A binder for this site on the Mu-like phage E16 protein from Pasteurellaceae had to cover nonpolar surface while accommodating the charges around it. The target's helices presented aromatic rings alongside arginines, and a neighbouring loop offered aliphatic side chains, aspartates and backbone groups able to form hydrogen bonds.

The target sequence was: MRNKLLQLVHIGKTQLGMDDETYRSLLSQQFYQNSAKNISYSDLIKLVKLLQTKGAKIQLPRSKSSLSPIQRKLWAVWKQMHADSVIDDGSSHGLNSFVKRSLNGDMQWNELTNSQATLILENLKQWQKRVGK

The starting binder was a nanobody, numbered here sequentially along its chain, as is the target: QWQLVESGGGLVQAGGSLRLSCTASGFTVSSYYMGWYRQTAGNEREWVAFILRRGATHYADSVKGRFTISRDNAKNTVYLQMNSLKPEDTAVYYCAATTDQFALPDPDPEYWGQGTPVTVSS

This is the structural model for those sequences.
Amino acid sequence: MRNKLLQLVHIGKTQLGMDDETYRSLLSQQFYQNSAKNISYSDLIKLVKLLQTKGAKIQLPRSKSSLSPIQRKLWAVWKQMHADSVIDDGSSHGLNSFVKRSLNGDMQWNELTNSQATLILENLKQWQKRVGK
Amino acid sequence: QWQLVESGGGLVQAGGSLRLSCTASGFTVSSYYMGWYRQTAGNEREWVAFILRRGATHYADSVKGRFTISRDNAKNTVYLQMNSLKPEDTAVYYCAATTDQFALPDPDPEYWGQGTPVTVSS
């Protein structure tokens, strides 16, 4: 996945006609790095999106990939809990924070395995019962 | 330096009402998950109510329909309106603050007041 993001950045840079000096200045100013190789996975996603905003015809792989059925259920449950005011932060950031708390790791909810996503769903349900919702 | 100060506790007859206040200094109550806990002698602190940063409220089953948590952001104060009080509501009531919604209802918020005693006589 990381190599595909680096490829998309490269393609986007080329499509925009961005010279190396401009590109490295962007990396330094926005991401505090002098090479895309040193940029975190989450910041690479931000960089791809930034190049899209500037007019590059590139798309994140995740927009083309379907979520697994259990990942779709996890997201739907999360959004319903937010709509019911059970939780405050109904964004991906909020769900990823719950995942980090539950799995002791920096994982994205849309990259969870089926058994990880099932565990997160069960932990959410148990937490919801404990707060009387 | 931050601080939570409870007030409004006292002696009240069963069936009566009391309003507790919790005033914060050193931080803004609307930036935290705020809650009320209570403790009787020889027991662990028990969750009573909490209010989310966006204003939704949650209650323990033992107080639902009788207690109401609220917040006044201008006064940086959280309230617990306690109605239809029973002798079993007798406890020291503590205000608490946390940055982690999912730590509730466990008695492990980061920030605690000193407590205000409430006695409900029969």

All structures described here were predicted, and each verdict on binding was computed from the modelled interface rather than measured.

In the starting model, the binder's CDR2 lay against the target loop around Asp88. From CDR3, Phe102 nestled among the target's Trp78, Ile87, Phe98, Arg101 and Trp127, while Asp100 and Asp106 formed salt bridges with target Arg101 and Arg130, respectively. This nanobody was the first reference, meaning the best design so far, on which each new design was built.

The first design, R54K/F102M, was predicted to be neutral, leaving the reference in place. Binder Arg54 had hydrogen-bonded to target His82 and the Asp88 backbone. Lysine preserved its charge, and flexible methionine might have adapted to the space left by Phe102, but the model was too uncertain to confirm this.

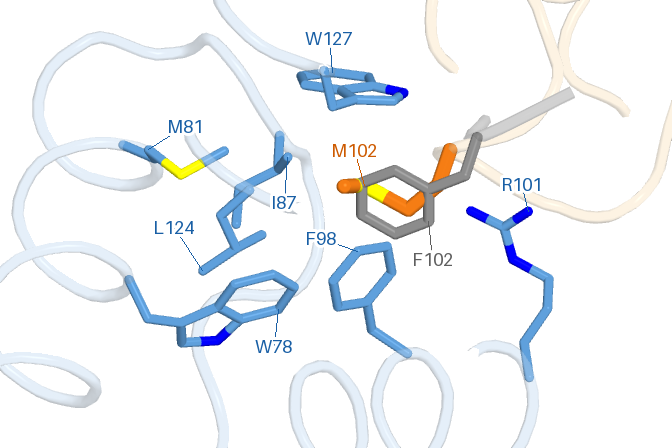
F102M is shown near target Trp78, Phe98 and Trp127, with the old side chain gray, the new one orange and target residues blue. The close-ups each come from a single predicted structure, whose polar contacts are dashed; the discussion ignores those that don't recur across predictions.

F102L/L104Y came out behind in the prediction. It replaced the binder's Phe102 ring with a smaller, branched group and enlarged Leu104, whose backbone had bonded to target Trp127. No reliable arrangement of the complex emerged, and either change could have been responsible.

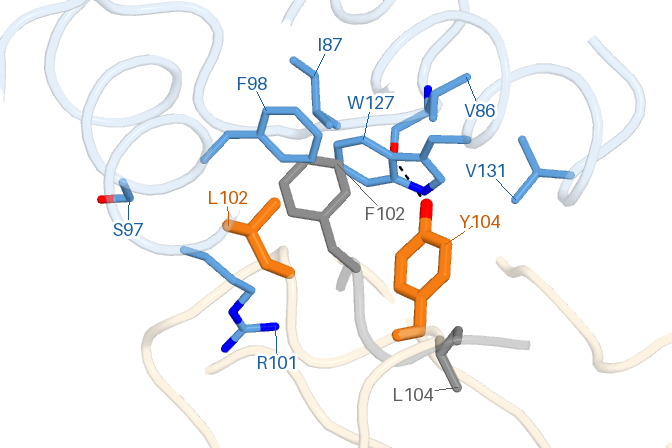
F102L/L104Y is shown with target Ile87, Phe98, Trp127 and Val131.

The combination A56S/Q101Y/F102M was predicted to weaken binding. Binder Ala56 had only grazed target Ser85, whereas Gln101 had touched target Ile87 and bonded to the Asp88 backbone. The new contacts were uncertain. Since F102M had appeared in a neutral design, suspicion fell more on its companions, particularly the bulky tyrosine.

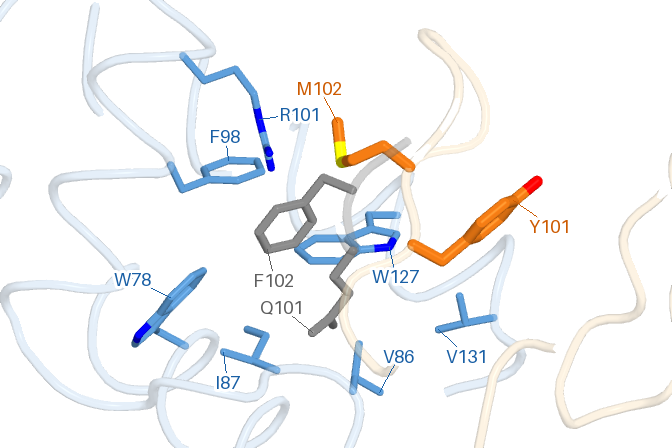
Q101Y/F102M is shown among target Trp78, Ile87, Phe98 and Trp127.

P105L/P107E was predicted to be highly advantageous and became the reference. Binder Pro105 had rested against target Arg130 and Val131. Leucine kept those contacts, reached target Trp127 and made a backbone hydrogen bond to Arg130. Unlike proline, leucine has a backbone NH and a projecting nonpolar side chain, which plausibly suited this helical surface. Binder Glu107 made no lasting contact but might have altered the loop's shape. Elsewhere, binder Leu52 lost touch with target Ile87.

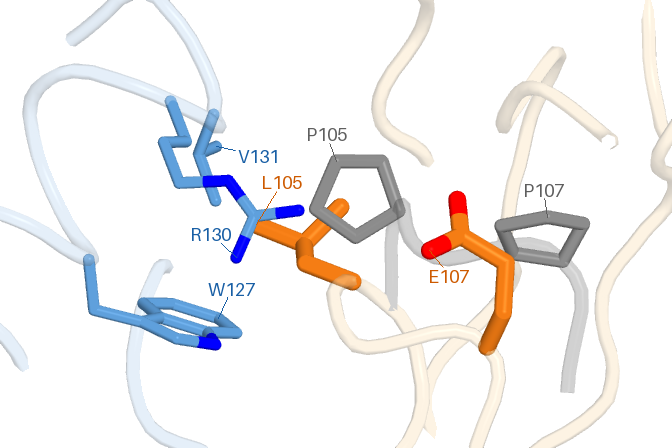
P105L/P107E is shown with target Trp127, Arg130 and Val131.

A103P/L105P fell far behind the new reference in the prediction. It withdrew the recently introduced leucine and put another proline at binder position 103, where alanine had just brushed target Arg101. The binder could not be placed reliably, perhaps because the prolines restricted CDR3 and removed backbone donors.

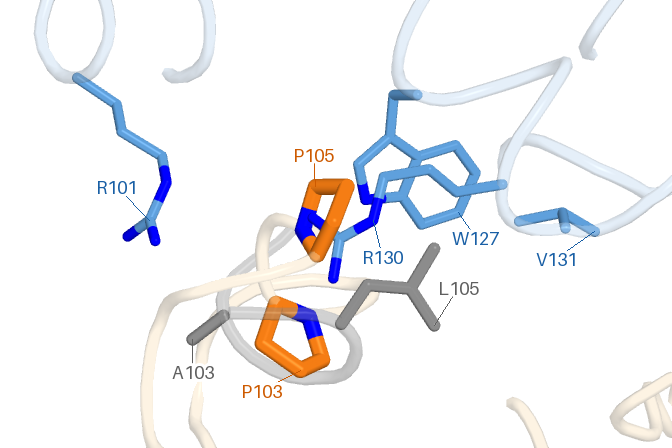
A103P/L105P is laid onto the earlier design's pose beside target Arg101, Trp127, Arg130 and Val131.

For L52I/R54K/H58P, the predicted effect was severely damaging. Binder Leu52 and Arg54 had contacted target Asp88, while His58 had bonded to the target's Ser85 backbone and touched Val86 and Val131. Proline cannot reproduce histidine's side-chain hydrogen bond, a possible cause, although the model gave no dependable new contacts.

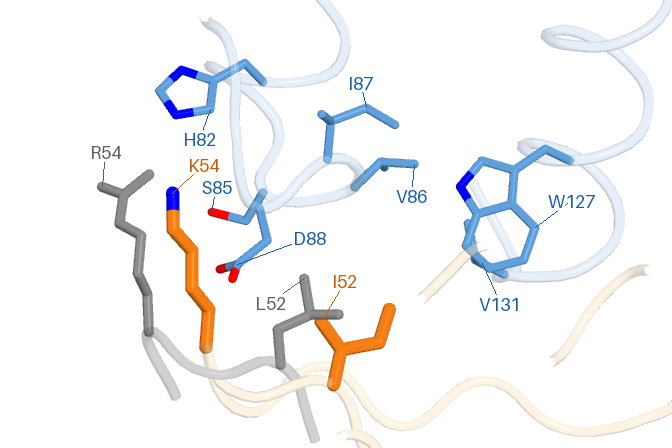
L52I/R54K is shown near target His82, Val86, Ile87 and Asp88.

T99E/Q101E/E107P was predicted to be strongly deleterious. Of the binder residues replaced, only Gln101 had steadily engaged the target, touching Ile87 and bonding to the backbone of Val86 and Asp88. Glutamate lacks glutamine's amide donor and might have been repelled by this acidic loop, but the new geometry remained unresolved.

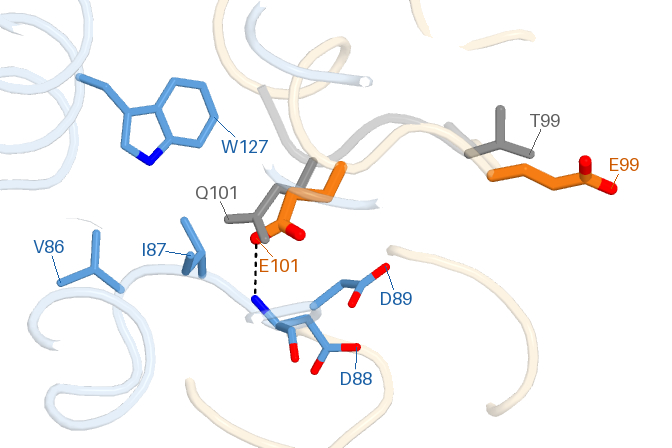
T99E/Q101E is shown with target Val86, Ile87, Asp88 and Asp89.

The design L52N/Q101L was predicted to weaken binding greatly. It made binder position 52 polar where leucine had leaned on target Asp88, and removed the amide from position 101. No trustworthy pose resulted. Together with the preceding design, it suggested that the glutamine's hydrogen bonding mattered.

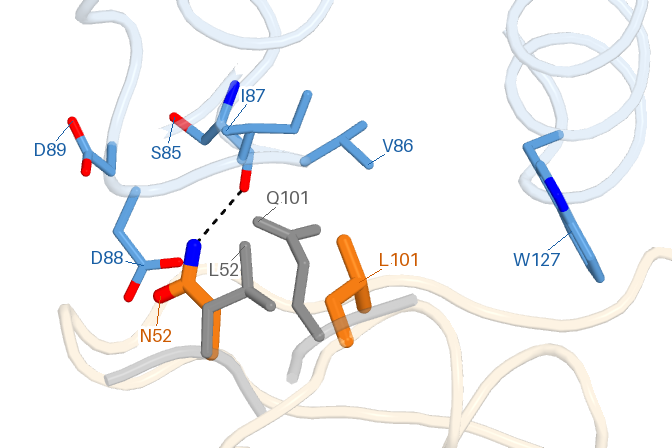
L52N/Q101L is shown beside the target loop from Ser85 to Asp89.

Y33F/D106W came out ahead in the prediction, and both changes were carried forward. Binder residue 33 still touched target Asp88 without its hydroxyl. At binder position 106, salt bridges to target Arg101 and Arg130 gave way to tryptophan contacts with Phe98, Asn123, Gln126 and Trp127. Covering this surface with a broad indole ring may have been worth more than the ion pairs, although Y33F could also have contributed.

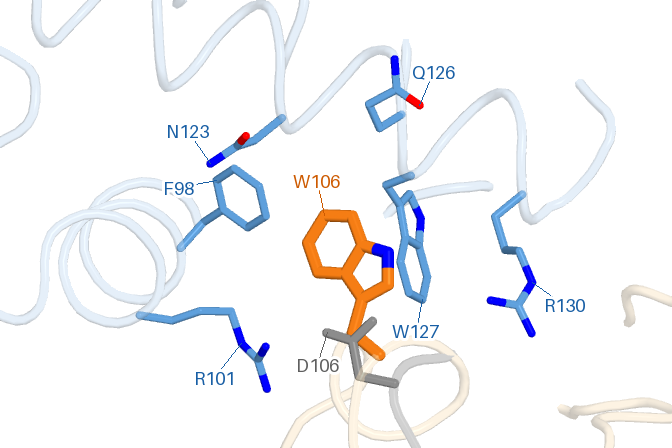
D106W is shown among target Phe98, Arg101, Asn123, Gln126, Trp127 and Arg130.

S31T/T99E was predicted to be deleterious. Neither binder position held a steady contact with the target before or after, so the contacts did not explain the loss.

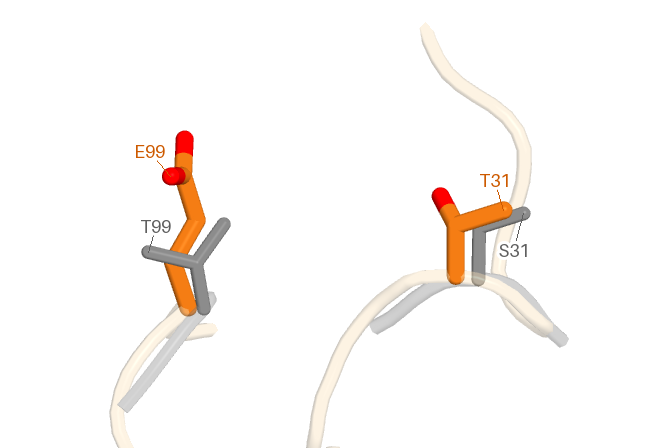
S31T/T99E is shown with no target residue close enough to be drawn.

With S31T/H58S, the design came out far behind in the prediction. Binder Thr31 remained out of steady contact. Ser58 kept target Val131 but gave up Ser85 and Val86, bonding instead to the Arg130 backbone. Despite new contacts elsewhere, binder Leu52 left target Asp88, and Arg53 and Arg54 lost bonds from their backbones to it. Serine was perhaps too short to hold CDR2 against the target loop.

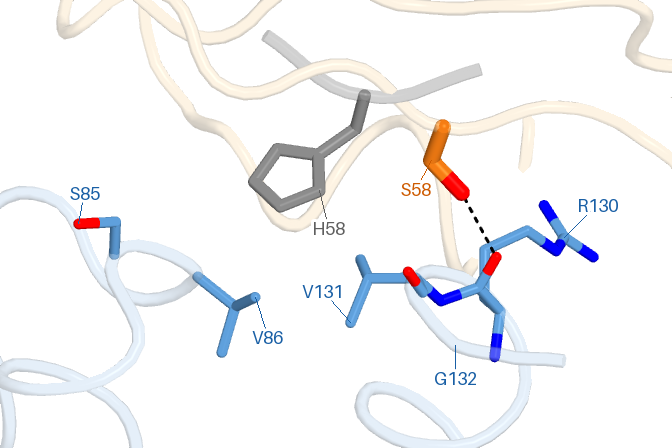
H58S is shown with target Ser85, Val86, Arg130 and Val131.

H58S/D108G was predicted to be highly damaging. Binder Ser58 again switched to the target's Arg130 backbone, while position 108 had no stable partner in either form. The bond from the binder's Arg53 backbone to target Asp88 disappeared, as did CDR3 contacts with target Ile87 and Val131. The recurrence pointed toward the loss of histidine.

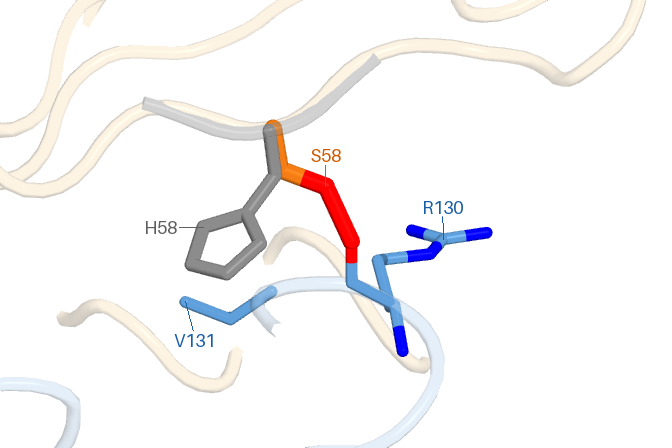
H58S is shown near target Arg130 and Val131, with the old binder laid onto the new pose.

F50V/L105Y was predicted to weaken binding sharply. Binder Phe50 had lain against target Trp127 and Val131, which the smaller valine no longer steadily reached. Binder Tyr105 touched both and retained the backbone bond to target Arg130, but lost leucine's packing against that arginine. Other contacts shifted, with binder Glu107 gaining a salt bridge to Arg130 and Phe102 losing target Trp78. Redistributing bulk had apparently disturbed the wider fit.

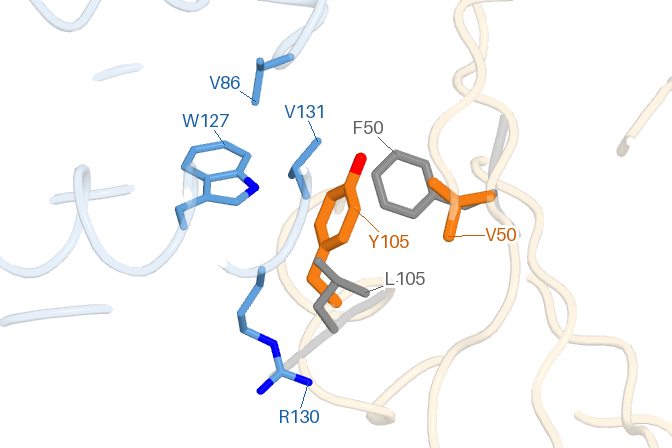
F50V/L105Y is shown with target Val86, Trp127, Arg130 and Val131.

The prediction placed R54K/W106M behind the reference. Binder Lys54 reproduced arginine's contacts with target Asp88, but Met106 kept only target Trp127, losing Phe98, Asn123 and Gln126. The likelier explanation was that a narrow methionine could not cover the surface spanned by tryptophan.

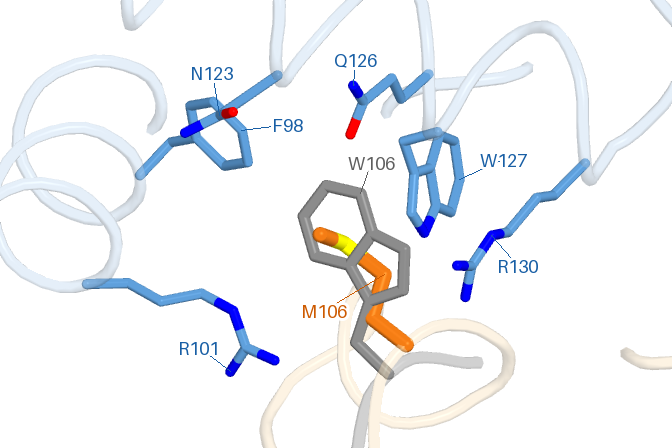
W106M is shown among target Phe98, Asn123, Gln126 and Trp127.

F102I/W106L was predicted to be severely deleterious. Both binder rings had contacted target Phe98 and Trp127, and both were replaced by smaller, branched groups. Poorer coverage of the aromatic patch was a reasonable inference, though no convincing complex was obtained.

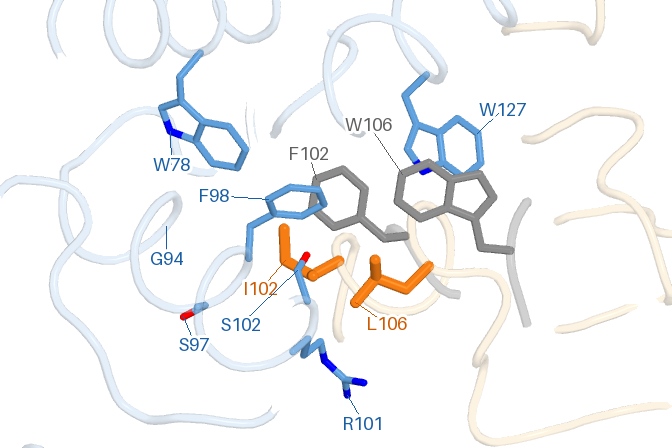
F102I/W106L is shown with target Trp78, Phe98, Arg101 and Trp127.

S31T/M34L/D108G was predicted to be beneficial and became the reference. None of these positions steadily touched the target, and binder Gln101 and Trp106 even lost contact with target Ile87 and Asn123, respectively. The contacts therefore left the gain unexplained, although an effect on loop conformation was possible. The presence of S31T and D108G here suggested that T99E and H58S had caused the earlier losses in which they figured.

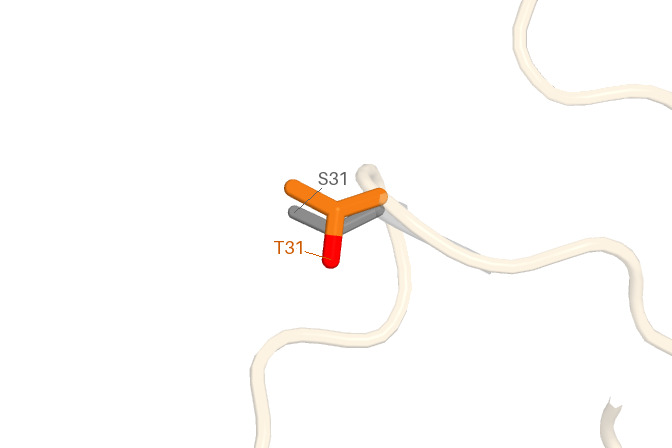
S31T is shown with no target residue near enough to be drawn.

D100K/F102I came out far behind in the prediction. Binder Asp100 had paired with target Arg101, so lysine could have turned attraction into repulsion, while isoleucine removed the ring at position 102. Without a dependable model, neither explanation could be checked.

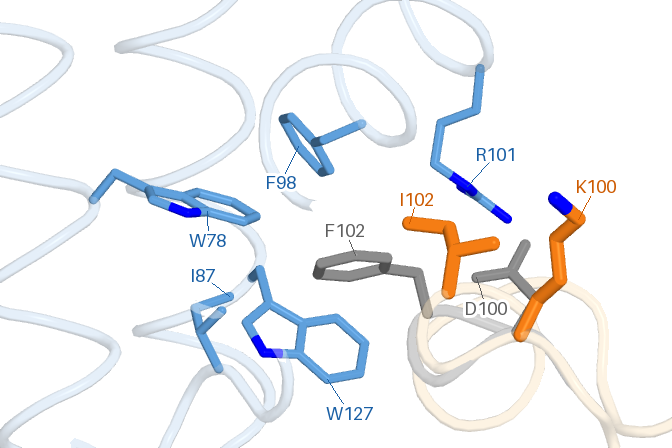
D100K/F102I is laid onto the earlier design's pose among target Trp78, Phe98, Arg101 and Trp127.

L52N/D100W/L105E was predicted to be strongly damaging. It replaced a leucine that had touched target Asp88, removed a charge partner of target Arg101, and put a carboxylate where binder Leu105 had met target Trp127 and Val131. Burying that charge would probably have been costly, but the pose was uncertain and the changes' effects could not be separated.

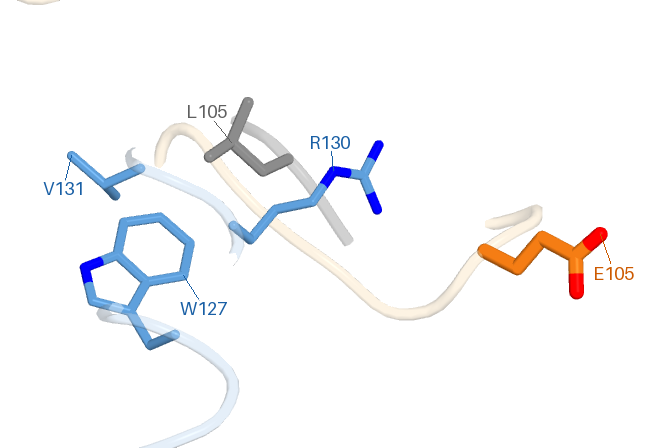
L105E is laid onto the earlier design's pose beside target Trp127, Arg130 and Val131.

The best design overall carried S31T/Y33F/M34L/P105L/D106W/P107E/D108G. It came out far ahead of the starting nanobody in the prediction, and its interface was modelled with confidence.

Its sequence was: QWQLVESGGGLVQAGGSLRLSCTASGFTVSTYFLGWYRQTAGNEREWVAFILRRGATHYADSVKGRFTISRDNAKNTVYLQMNSLKPEDTAVYYCAATTDQFALLWEGPEYWGQGTPVTVSS

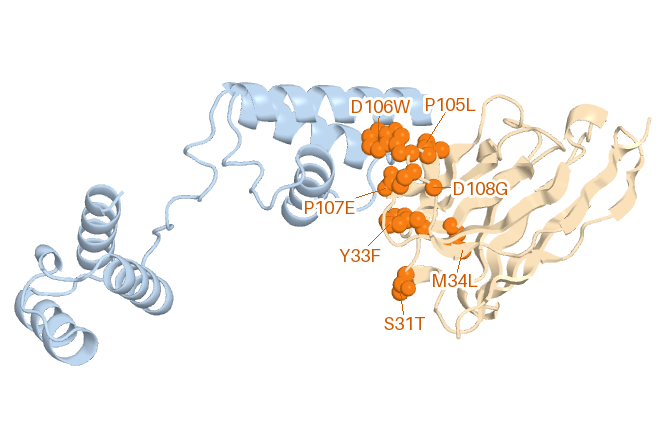
The whole final complex is shown with the target pale blue, the binder pale orange and side chains that differ from the start as orange spheres.

Against the target's helices, the predictions favored a nonpolar CDR3 surface with closely fitted shapes. Binder Phe102 sat among target Trp78, Ile87, Phe98 and Trp127, Leu105 lay along target Trp127, Arg130 and Val131, and the broad ring of Trp106 covered target Phe98, Gln126 and Trp127. Acidic side chains suited the border of this patch, where binder Asp100 and, in the final model, Glu107 paired with target Arg101.

Along the target loop, the predictions favored hydrogen bonding. Binder His58 and Gln101 engaged the loop's backbone, while binder Arg53 and Arg54 held target Asp88, supported by nonpolar Phe33 and Leu52.

Because changes always came in groups, the cautions applied to combinations. The predictions disfavored designs that shrank binder Phe50 or Trp106, replaced His58, Asp100 or Gln101, put a branched aliphatic residue at 102 or glutamate at 99, or exchanged Leu105 for proline, tyrosine or glutamate. The preferred binder covered the aromatic helical surface while keeping its hydrogen bonds to the adjacent loop.